# Mutating an antibody Fv against ribonucleotide reductase stimulatory protein

The target was ribonucleotide reductase stimulatory protein from Bacillaceae: MKILFDSRTGNVKRFTEKLPFECEQITESSCVDEPYVLLTYTTGFGDLSPRTRQFLESNHRWLVAVAASGNRIWGDRFARSADLIATMYHVPILHKFELSGTATDVAHFIQEVHSIDNTNAKLSTKVGSA

The starting Fv, with each chain numbered sequentially, was: VH: QVQLQESGPGLVKPSETLSLTCTVSGFSSHNHNRHWVRQAPGKGLEWLGVIEDLLDAAYNTPFTSRLTISVDTSKNQFSLKLSSVTAADTAVYYCARDDEEDDVHWGQGTLVTVSS VL: EIVLTQSPDFQSVTPKEKVTITCRASQSVSSELHWYQQKPDQSPKLLIKHATTLMSGIPSRFSGSGSGTDFTLTINSLEAEDAATYYCQQSHSSLHTFGQGTKLEIK

Predicted complex (target, then binder):
């Protein structure tokens, strides 16, 4: 599974550095033509970053799932960017984690990605076996 | 060890702007939520507001029109400006910082008196 | 705004007794309720975060319980140095609030 991320203060980047997957940071010119999971952060008002918003306007067709970092200082707006993306693009939320995430957050995210890979492998096998 | 110290004038005239700086020293981790809290003499703690690393801030409702919290990362400082002060703003002002490791560090507090 | 109401406002206690302080929130704060200790002329000190998690270096005689709207700080065997004012604080809302405080004194 392709993993893309958006990070401004390094939280999401530090989370991805703990993962056993190769992760790529999105840019203004990023273009994706294969299934991917997006890891992003949440602004203090519970909104998408401008870069994430712009990226998804052009690249949402292949988005499979989302996970988001947040700051619990914001209370019930914690990691709400994941909720917004899930609502806008009809994808599941794999995980919400605080800041750079804990070892438990990393383990949970890895499990969720493997679950998606197993589902995608079954979909690919189902198509090929027809 | 992380240490915080408030600095600024101890006496401010009514209608003027109260301005305080919190200087942070010691090694720090990532992700800092920076708070201002005050305590009027003989009263309880009153949360004023917070600013985080994205520079997004929230202020307690009575202060939304008068309070600004700002950060100067190059000096390892964050600041409070409270405009249009009255005697009701006389208090001990504390800066505090929490980090990703869930530790919270407080300054020693500084008394600001609003008086003619 | 989430209002936190502590009880009692003041309590005079004998050393080695068990002390309980309650904090009631005007609406659910889930587990985002924290307890602070403040001694005279000192800054507040975080004792317990997220209702139940004891901070490093805080004596095990302190404990916290509750969720939702009703929370309790317990000091199982009061010591003289525990004379202080105790505050609950919620972070469930982006507008954080403190309780009014509970002052403990030694008899």
């Amino acid at each position: 599974m392709k993993i893309l991320f958006d990070s401004r203060t390094g939280n999401v980047k530090r989370f991805t550095e703990k993962l056993p997957f190769e992760c790529e940071q999105i840019t203004e010119s990023s273009c994706v033509d294969e299934p991917y999971v997006l890891l992003t952060y949440t602004t203090g008002f519970g909104d998408l970053s401008p870069r994430t918003r712009q990226f998804l306007e052009s690249n949402h067709r292949w988005l499979v799932a989302v996970a988001a970092s947040g700051n619990r200082i914001w209370g019930d707006r914690f990691a709400r960017s994941a909720d917004l993306i899930a609502t806008m693009y009809h994808v599941p939320i794999l995980h919400k984690f605080e800041l750079s995430g804990t070892a438990t957050d990393v383990a949970h995210f890895i499990q969720e990605v493997h679950s998606i890979d197993n589902t995608n492998a079954k979909l690919s096998t189902k198509v090929g076996s027809a | 060890q992380v240490q915080l110290q408030e600095s600024g004038p101890g006496l401010v005239k009514p209608s003027e702007t109260l301005s305080l700086t919190c200087t942070v020293s010691g090694f720090s981790s990532h992700n800092h939520n920076r708070h201002w809290v005050r305590q009027a003499p003989g009263k309880g703690l009153e949360w004023l507001g917070v600013i985080e690393d994205l520079l997004d801030a929230a202020y307690n409702t009575p202060f939304t029109s008068r309070l600004t919290i700002s950060v100067d990362t190059s000096k390892n400082q964050f600041s409070l400006k409270l405009s249009s002060v009255t005697a009701a703003d006389t208090a001990v002002y504390y800066c505090a910082r929490d980090d990703e490791e869930d530790d919270v560090h407080w300054g020693q507090g500084t008394l600001v008196t609003v008086s003619s | 705004e989430i209002v936190l109401t502590q009880s009692p406002d003041f309590q005079s206690v004998t050393p080695k007794e068990k002390v309980t302080i309650t904090c009631r929130a005007s609406q659910s704060v889930s587990s985002e309720l924290h307890w602070y200790q403040q001694k005279p002329d000192q800054s507040p000190k975080l004792l317990i975060k997220h209702a139940t998690t004891l901070m490093s270096g805080i004596p095990s005689r302190f404990s916290g319980s509750g969720s939702g709207t009703d929370f309790t700080l317990t000091i199982n065997s009061l010591e003289a140095e525990d004379a202080a004012t105790y505050y609950c604080q919620q972070s469930h809302s982006s507008l954080h609030t403190f309780g009014q405080g509970t002052k403990l004194e030694i008899k």

Binding was never measured; every structure and outcome here is a computational prediction.

## Step 1: heavy N33D + heavy A57W + light H92R

Heavy N33, in CDR-H1, hydrogen-bonded to target N71 and rested against I73. Heavy A57, in CDR-H2, grazed target F45 and W74, while light H92, in CDR-L3, shared a backbone-to-backbone hydrogen bond with target D76.

Against the target, this variant was predicted to perform worse than the starting design, which remained the incumbent. No reliable bound arrangement emerged. Aspartate may have put an unwelcome charge beside target I73, but either of the other mutations could also have been responsible.

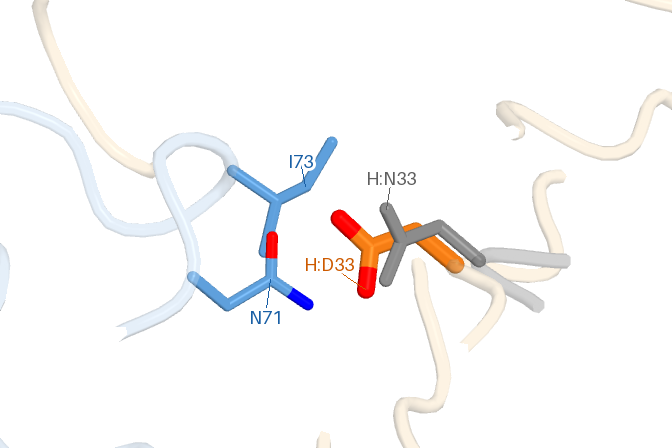
Heavy N33D overlaid on the incumbent's pose, with the old side chain gray, the new one orange, and target N71 and I73 blue. Throughout, dashed lines are the polar contacts of just the one model drawn; some don't hold up in repeat predictions, and the text doesn't count them.

## Step 2: heavy D53E + light S93D

Both original residues made only glancing contact: heavy D53, in CDR-H2, with target T9, and light S93, in CDR-L3, with target I73 and G75.

Under these mutations, predicted affinity went down, and the incumbent stayed. The variant could not be placed with certainty, and such faint original contacts did not explain the loss.

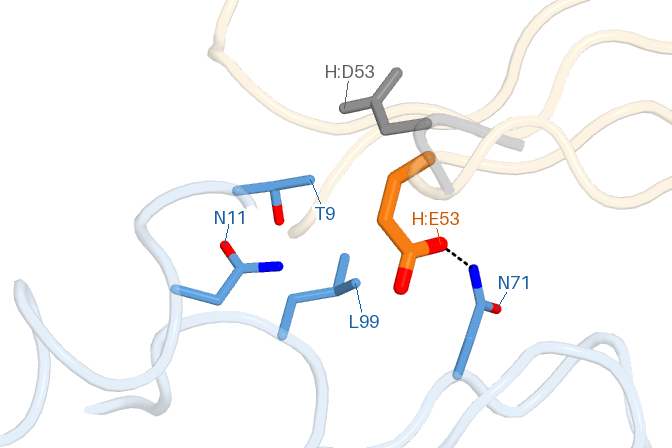
Heavy D53E with target T9, N11, N71 and L99.

## Step 3: heavy H30E + light S91H

Heavy H30, in CDR-H1, lay against R14 on a target helix. Light S91, in CDR-L3, brushed target R72 and G75.

With this pair, the modelled binder held the target less firmly, and neither mutation was kept. Glutamate near arginine suggests a salt bridge, but there was no dependable structure to show one. The larger histidine may have crowded the light-chain loop.

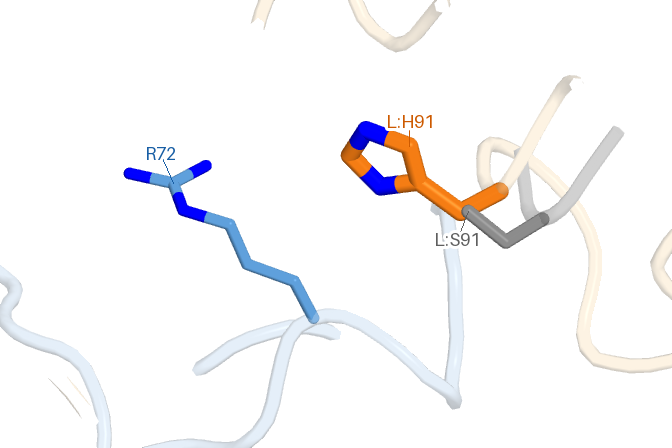
Light S91H with target R72.

## Step 4: heavy N33S + heavy L54P

Heavy N33 hydrogen-bonded to target N71 and touched I73. Heavy L54, in CDR-H2, nestled against target R8, T9 and Y41.

Predicted binding suffered, and the pair was dropped. The new contacts were uncertain. Serine may have been too short to reach target N71, while proline would have given up leucine's reach and constrained the loop's backbone.

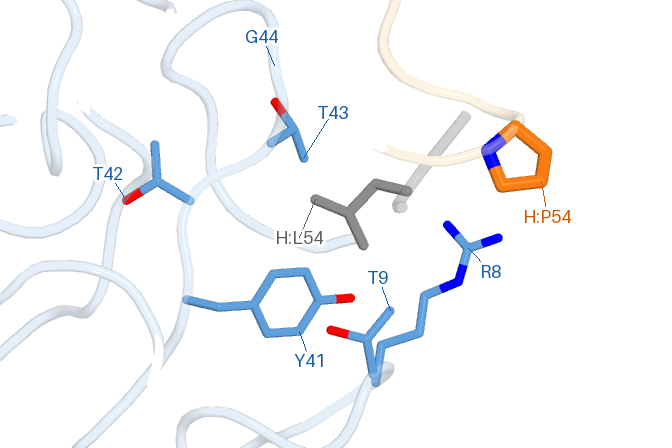
Heavy L54P overlaid on the incumbent's pose, with target R8, T9, Y41, T42, T43 and G44.

## Step 5: heavy E100Y + light H96I

Heavy E100, in CDR-H3, leaned on target L99 and hydrogen-bonded to both the backbone and side chain of target S100. Light H96, in CDR-L3, pressed against target I73 and hydrogen-bonded to its backbone.

The variant performed worse than the incumbent in the prediction and was discarded. Its placement was unresolved. An isoleucine side chain cannot make histidine's hydrogen bond, which was one plausible cost; tyrosine's bulk was another.

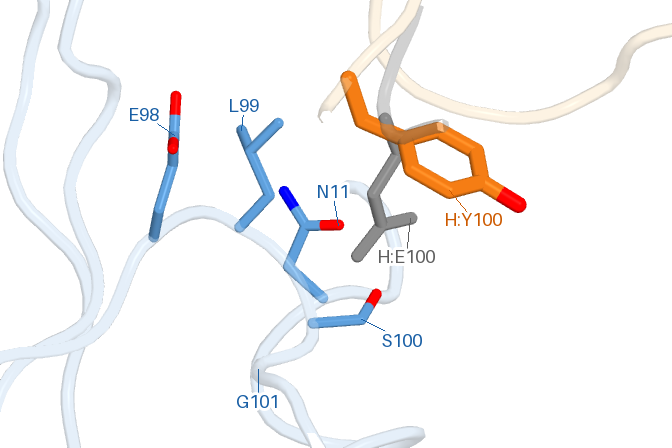
Heavy E100Y overlaid on the incumbent's pose, with target N11, E98, L99, S100 and G101.

## Step 6: heavy E100S + light H92K

Heavy E100 touched target L99 and hydrogen-bonded to S100. Light H92 met target D76 backbone to backbone.

Under these mutations, computed affinity held about steady, and the incumbent stayed. Heavy S100 only skimmed target E98 and L99. Light K92 kept the backbone bond, lay against target D76 and formed a salt bridge with it. A gain at one site may have offset a loss at the other, or neither change may have mattered much.

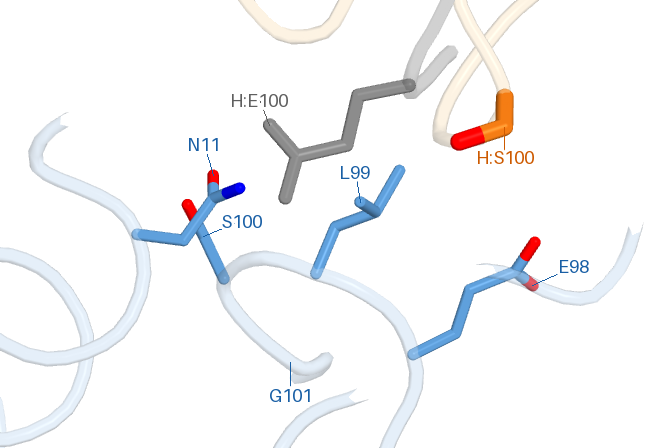
Heavy E100S with target N11, E98, L99, S100 and G101.

## Step 7: heavy E52I + light S91G

Heavy E52, in CDR-H2, rested against target W74. Light S91 lightly touched target R72 and G75.

With these mutations, the binder was predicted to hold the target less firmly, so both were set aside. No trustworthy complex resulted. Isoleucine, which branches close to the backbone, may have fitted poorly beside the tryptophan, or glycine may have loosened CDR-L3.

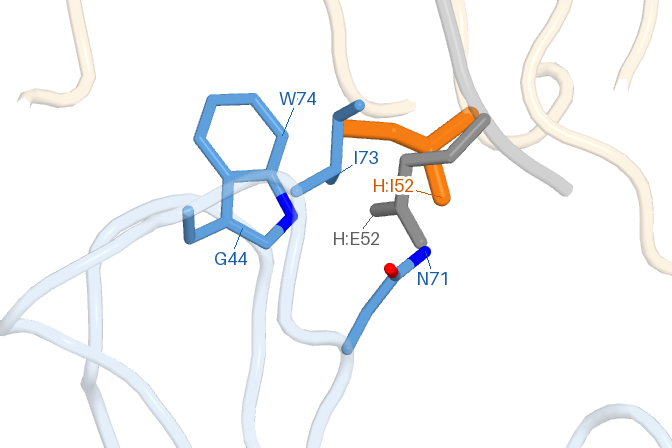
Heavy E52I overlaid on the incumbent's pose, with target G44, N71, I73 and W74.

## Step 8: heavy A57Y + light H96F

Heavy A57 just reached target F45 and W74. Light H96 lay against target I73 and hydrogen-bonded to its backbone.

Modelled binding suffered, leaving the incumbent in place. The bound geometry was unclear. Phenylalanine retains a flat ring but lacks histidine's nitrogens, so the hydrogen bond may have mattered. Alternatively, heavy position 57 may have had little room for an aromatic side chain, which would also fit step 1.

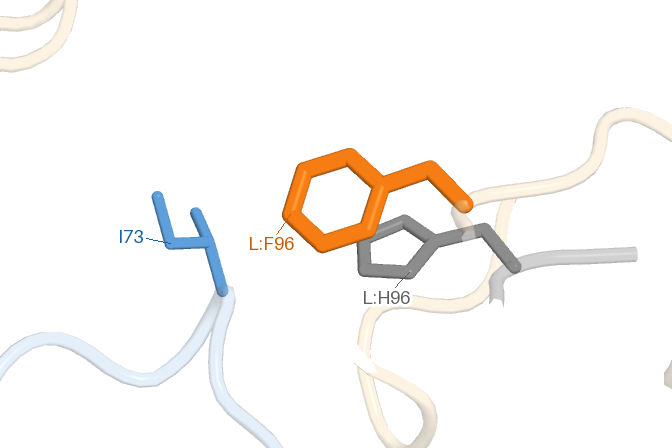
Light H96F with target I73.

## Step 9: heavy N31I + heavy A57Y + light H96L

Heavy N31, in CDR-H1, hydrogen-bonded to target N11 and touched L99. Heavy A57 grazed target F45 and W74, and light H96 engaged target I73 through packing and a hydrogen bond.

Against the target, the variant was predicted to perform worse than the incumbent and was not kept. It had no convincing placement. Two hydrogen-bonding side chains had become hydrocarbons, a likely cost, although the recurring heavy A57Y also remained a suspect.

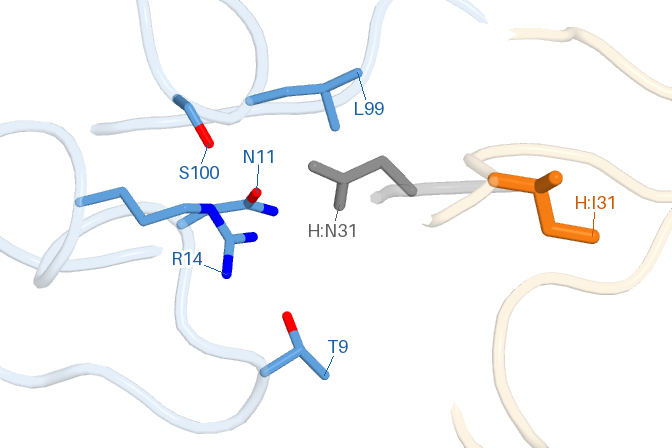
Heavy N31I overlaid on the incumbent's pose, with target T9, N11, R14, L99 and S100.

## Step 10: heavy N31I + heavy L54D + heavy D56R

Heavy N31 contacted target N11 and L99, and heavy L54 sat against target R8, T9 and Y41. Heavy D56, in CDR-H2, hydrogen-bonded to the backbone of target G44 and touched both G44 and W74.

Under this trio, expected affinity went down, and the starting design remained the incumbent. The new contacts could not be read reliably. Each mutation carried a plausible penalty: losing an amide, charging a hydrophobic contact, or replacing a hydrogen-bond acceptor with a long, positive donor.

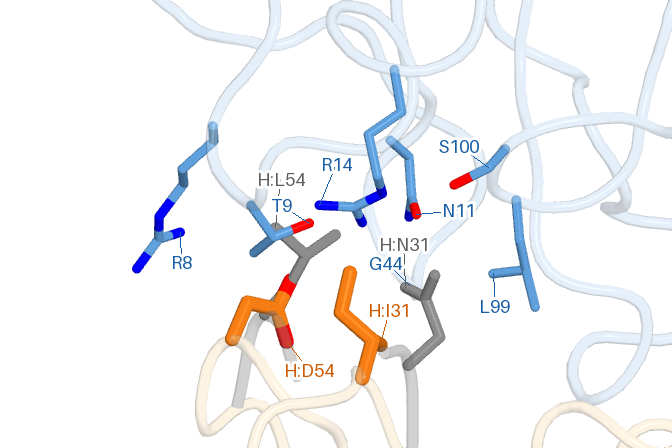
Heavy N31I + heavy L54D overlaid on the incumbent's pose, with target R8, T9, N11, R14, G44, L99 and S100.

## Step 11: heavy R34W + heavy E52D + light S93T

Heavy R34, in CDR-H1, had no consistent contact with the target. Heavy E52 leaned on target W74, and light S93 brushed target I73 and G75.

With these mutations, the modelled binder held the target more firmly, and all three passed into the new incumbent. Heavy D52 stayed against target W74 and gained a hydrogen bond to it, perhaps because the shorter side chain positioned its carboxylate better for the indole NH. Light T93 only skimmed target I73 through D76. Heavy W34 still made no lasting target contact, although it could have influenced loop shape. The new bond was the most visible explanation, but no variant isolated it.

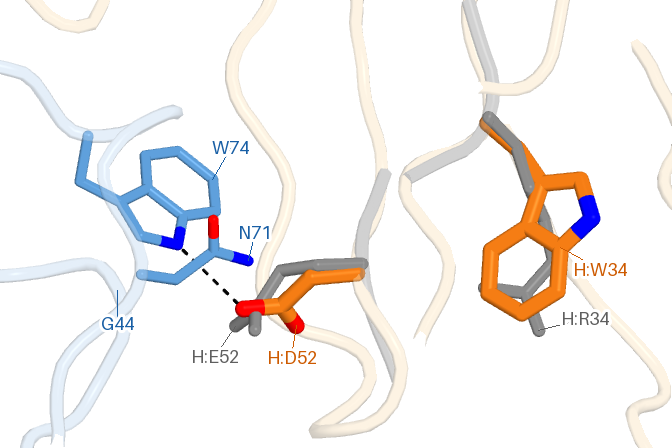
Heavy E52D + heavy R34W with target G44, N71 and W74.

## Step 12: heavy E100I + light H92G

In the new incumbent, heavy E100 still touched target L99 and hydrogen-bonded to S100. Light H92 retained its backbone bond with target D76.

Predicted binding improved greatly, and this variant became the incumbent. Heavy I100 rested against target L99 without the bonds to S100, light G92 preserved the backbone bond, and heavy D56 lost its contact with target W74.

The contacts alone did not explain so large a gain. Isoleucine may have suited the nonpolar target L99 while removing a negative charge near target E98. Serine would have offered less hydrophobic surface there, and tyrosine a bulkier shape. Glycine may also have let CDR-L3 settle more comfortably, so the credit belonged to the pair.

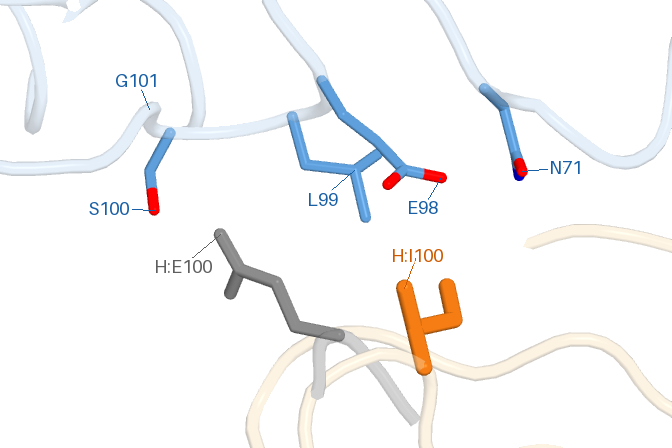
Heavy E100I with target N71, E98, L99, S100 and G101.

## Step 13: heavy H30Y + heavy A58N + light G92K

Heavy H30 now only grazed target R14. Heavy A58, in CDR-H2, sat against target W74, and light G92 made the backbone bond to target D76.

The variant was predicted to perform far worse than the incumbent and was discarded. Locally, little looked amiss: heavy Y30 lay against target R14, heavy N58 still met target W74, and light K92 added a salt bridge to its backbone bond with target D76.

Elsewhere, however, heavy V50 lost contact with target W74, and target R72 lost both its salt bridge to light E32 and its packing with light H50. Those losses probably outweighed the local gains, although which mutation caused them was unclear.

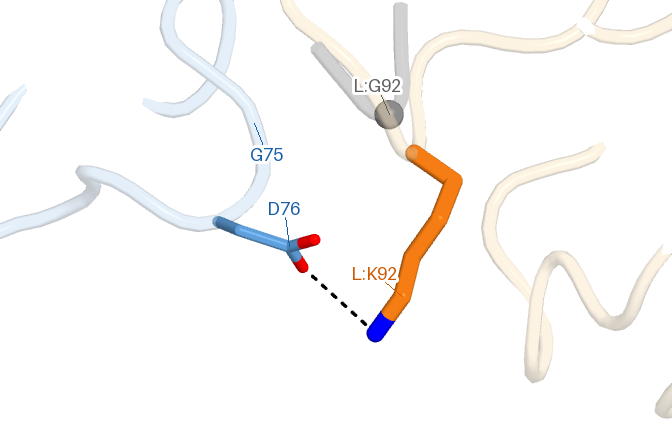
Light G92K with target G75 and D76.

## Step 14: light E32N + light T52S

Light E32, in CDR-L1, formed the salt bridge with target R72. Light T52, in CDR-L2, had no persistent target contact.

Under this pair, predicted affinity went down, and the incumbent stayed. Neither new residue engaged the target consistently, and light H50 no longer lay against target R72. Removing the negative charge was the likeliest cause; the glutamate may also have held the arginine where the histidine could reach it.

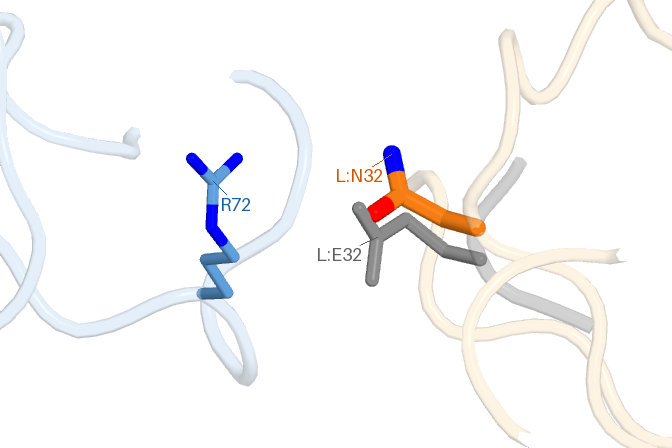
Light E32N with target R72.

## Step 15: heavy D98S + light E32K

Heavy D98, in CDR-H3, brushed target I73, while light E32 paired with the positive charge of target R72.

With these mutations, the modelled binder held the target far less firmly, and neither was kept. Heavy S98 still brushed target I73, but light K32 put a like charge beside target R72, which again lost its packing with light H50. Heavy I100 shifted from target L99 to E98, and heavy E101 gained a backbone hydrogen bond to that same glutamate. Repulsion would explain a larger loss than in step 14, although heavy D98S may have contributed by rearranging CDR-H3.

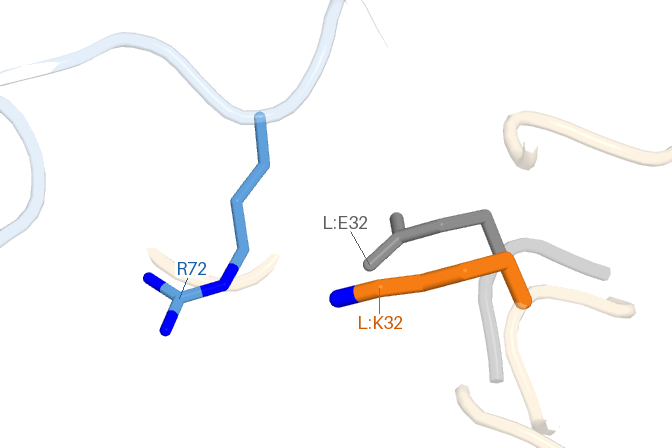
Light E32K with target R72.

## The final design

The best design came from step 12 and carried heavy R34W + heavy E52D + heavy E100I + light H92G + light S93T. It was predicted to bind far better than the start, with moderate certainty about the modelled interface.

Its sequence was: VH: QVQLQESGPGLVKPSETLSLTCTVSGFSSHNHNWHWVRQAPGKGLEWLGVIDDLLDAAYNTPFTSRLTISVDTSKNQFSLKLSSVTAADTAVYYCARDDIEDDVHWGQGTLVTVSS VL: EIVLTQSPDFQSVTPKEKVTITCRASQSVSSELHWYQQKPDQSPKLLIKHATTLMSGIPSRFSGSGSGTDFTLTINSLEAEDAATYYCQQSGTSLHTFGQGTKLEIK

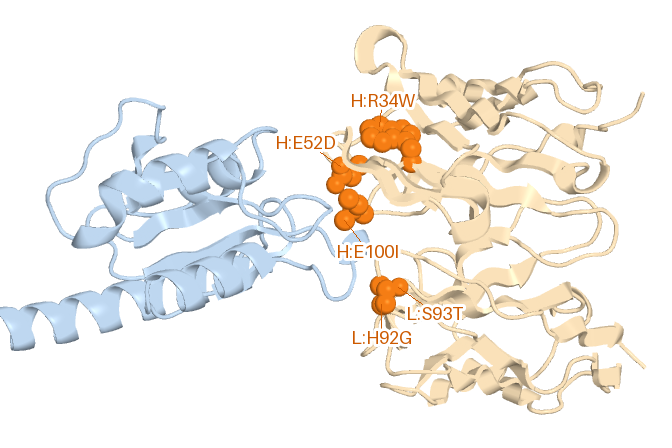
The whole final complex, with the target pale blue, the binder pale orange, and side chains that differ from the start as orange spheres.

## What this target wanted from a binder

The predictions favored a close fit around target N71 through R77. Target W74 took a short hydrogen-bond acceptor, heavy D52, surrounded by compact heavy V50, heavy A58 and light S94, which also bonded to target R77. Target I73 lay against heavy N33 and light H96, polar side chains that hydrogen-bonded to target N71 and the I73 backbone, respectively. Target R72 was best served by an acid at light 32, supported by light H50. Glycine sufficed at light 92, where the bond to target D76 used only backbone.

Beyond that stretch, the favored design placed aliphatic heavy I100 against target L99, and heavy L54 against target R8, T9 and Y41. Heavy N31 and D56 supplied hydrogen bonds to target N11 and G44.

Because mutations always came in groups, the warnings were tentative. The predictions disfavored variants that neutralized or reversed the charge at light 32, made light 96 or heavy 31 hydrophobic, replaced heavy N33 or L54, or put a large aromatic at heavy 57. Neither variant with a salt bridge to target D76 came out ahead, so the predictions favored preserving the contacts around target R72 and W74 over adding that charge pair.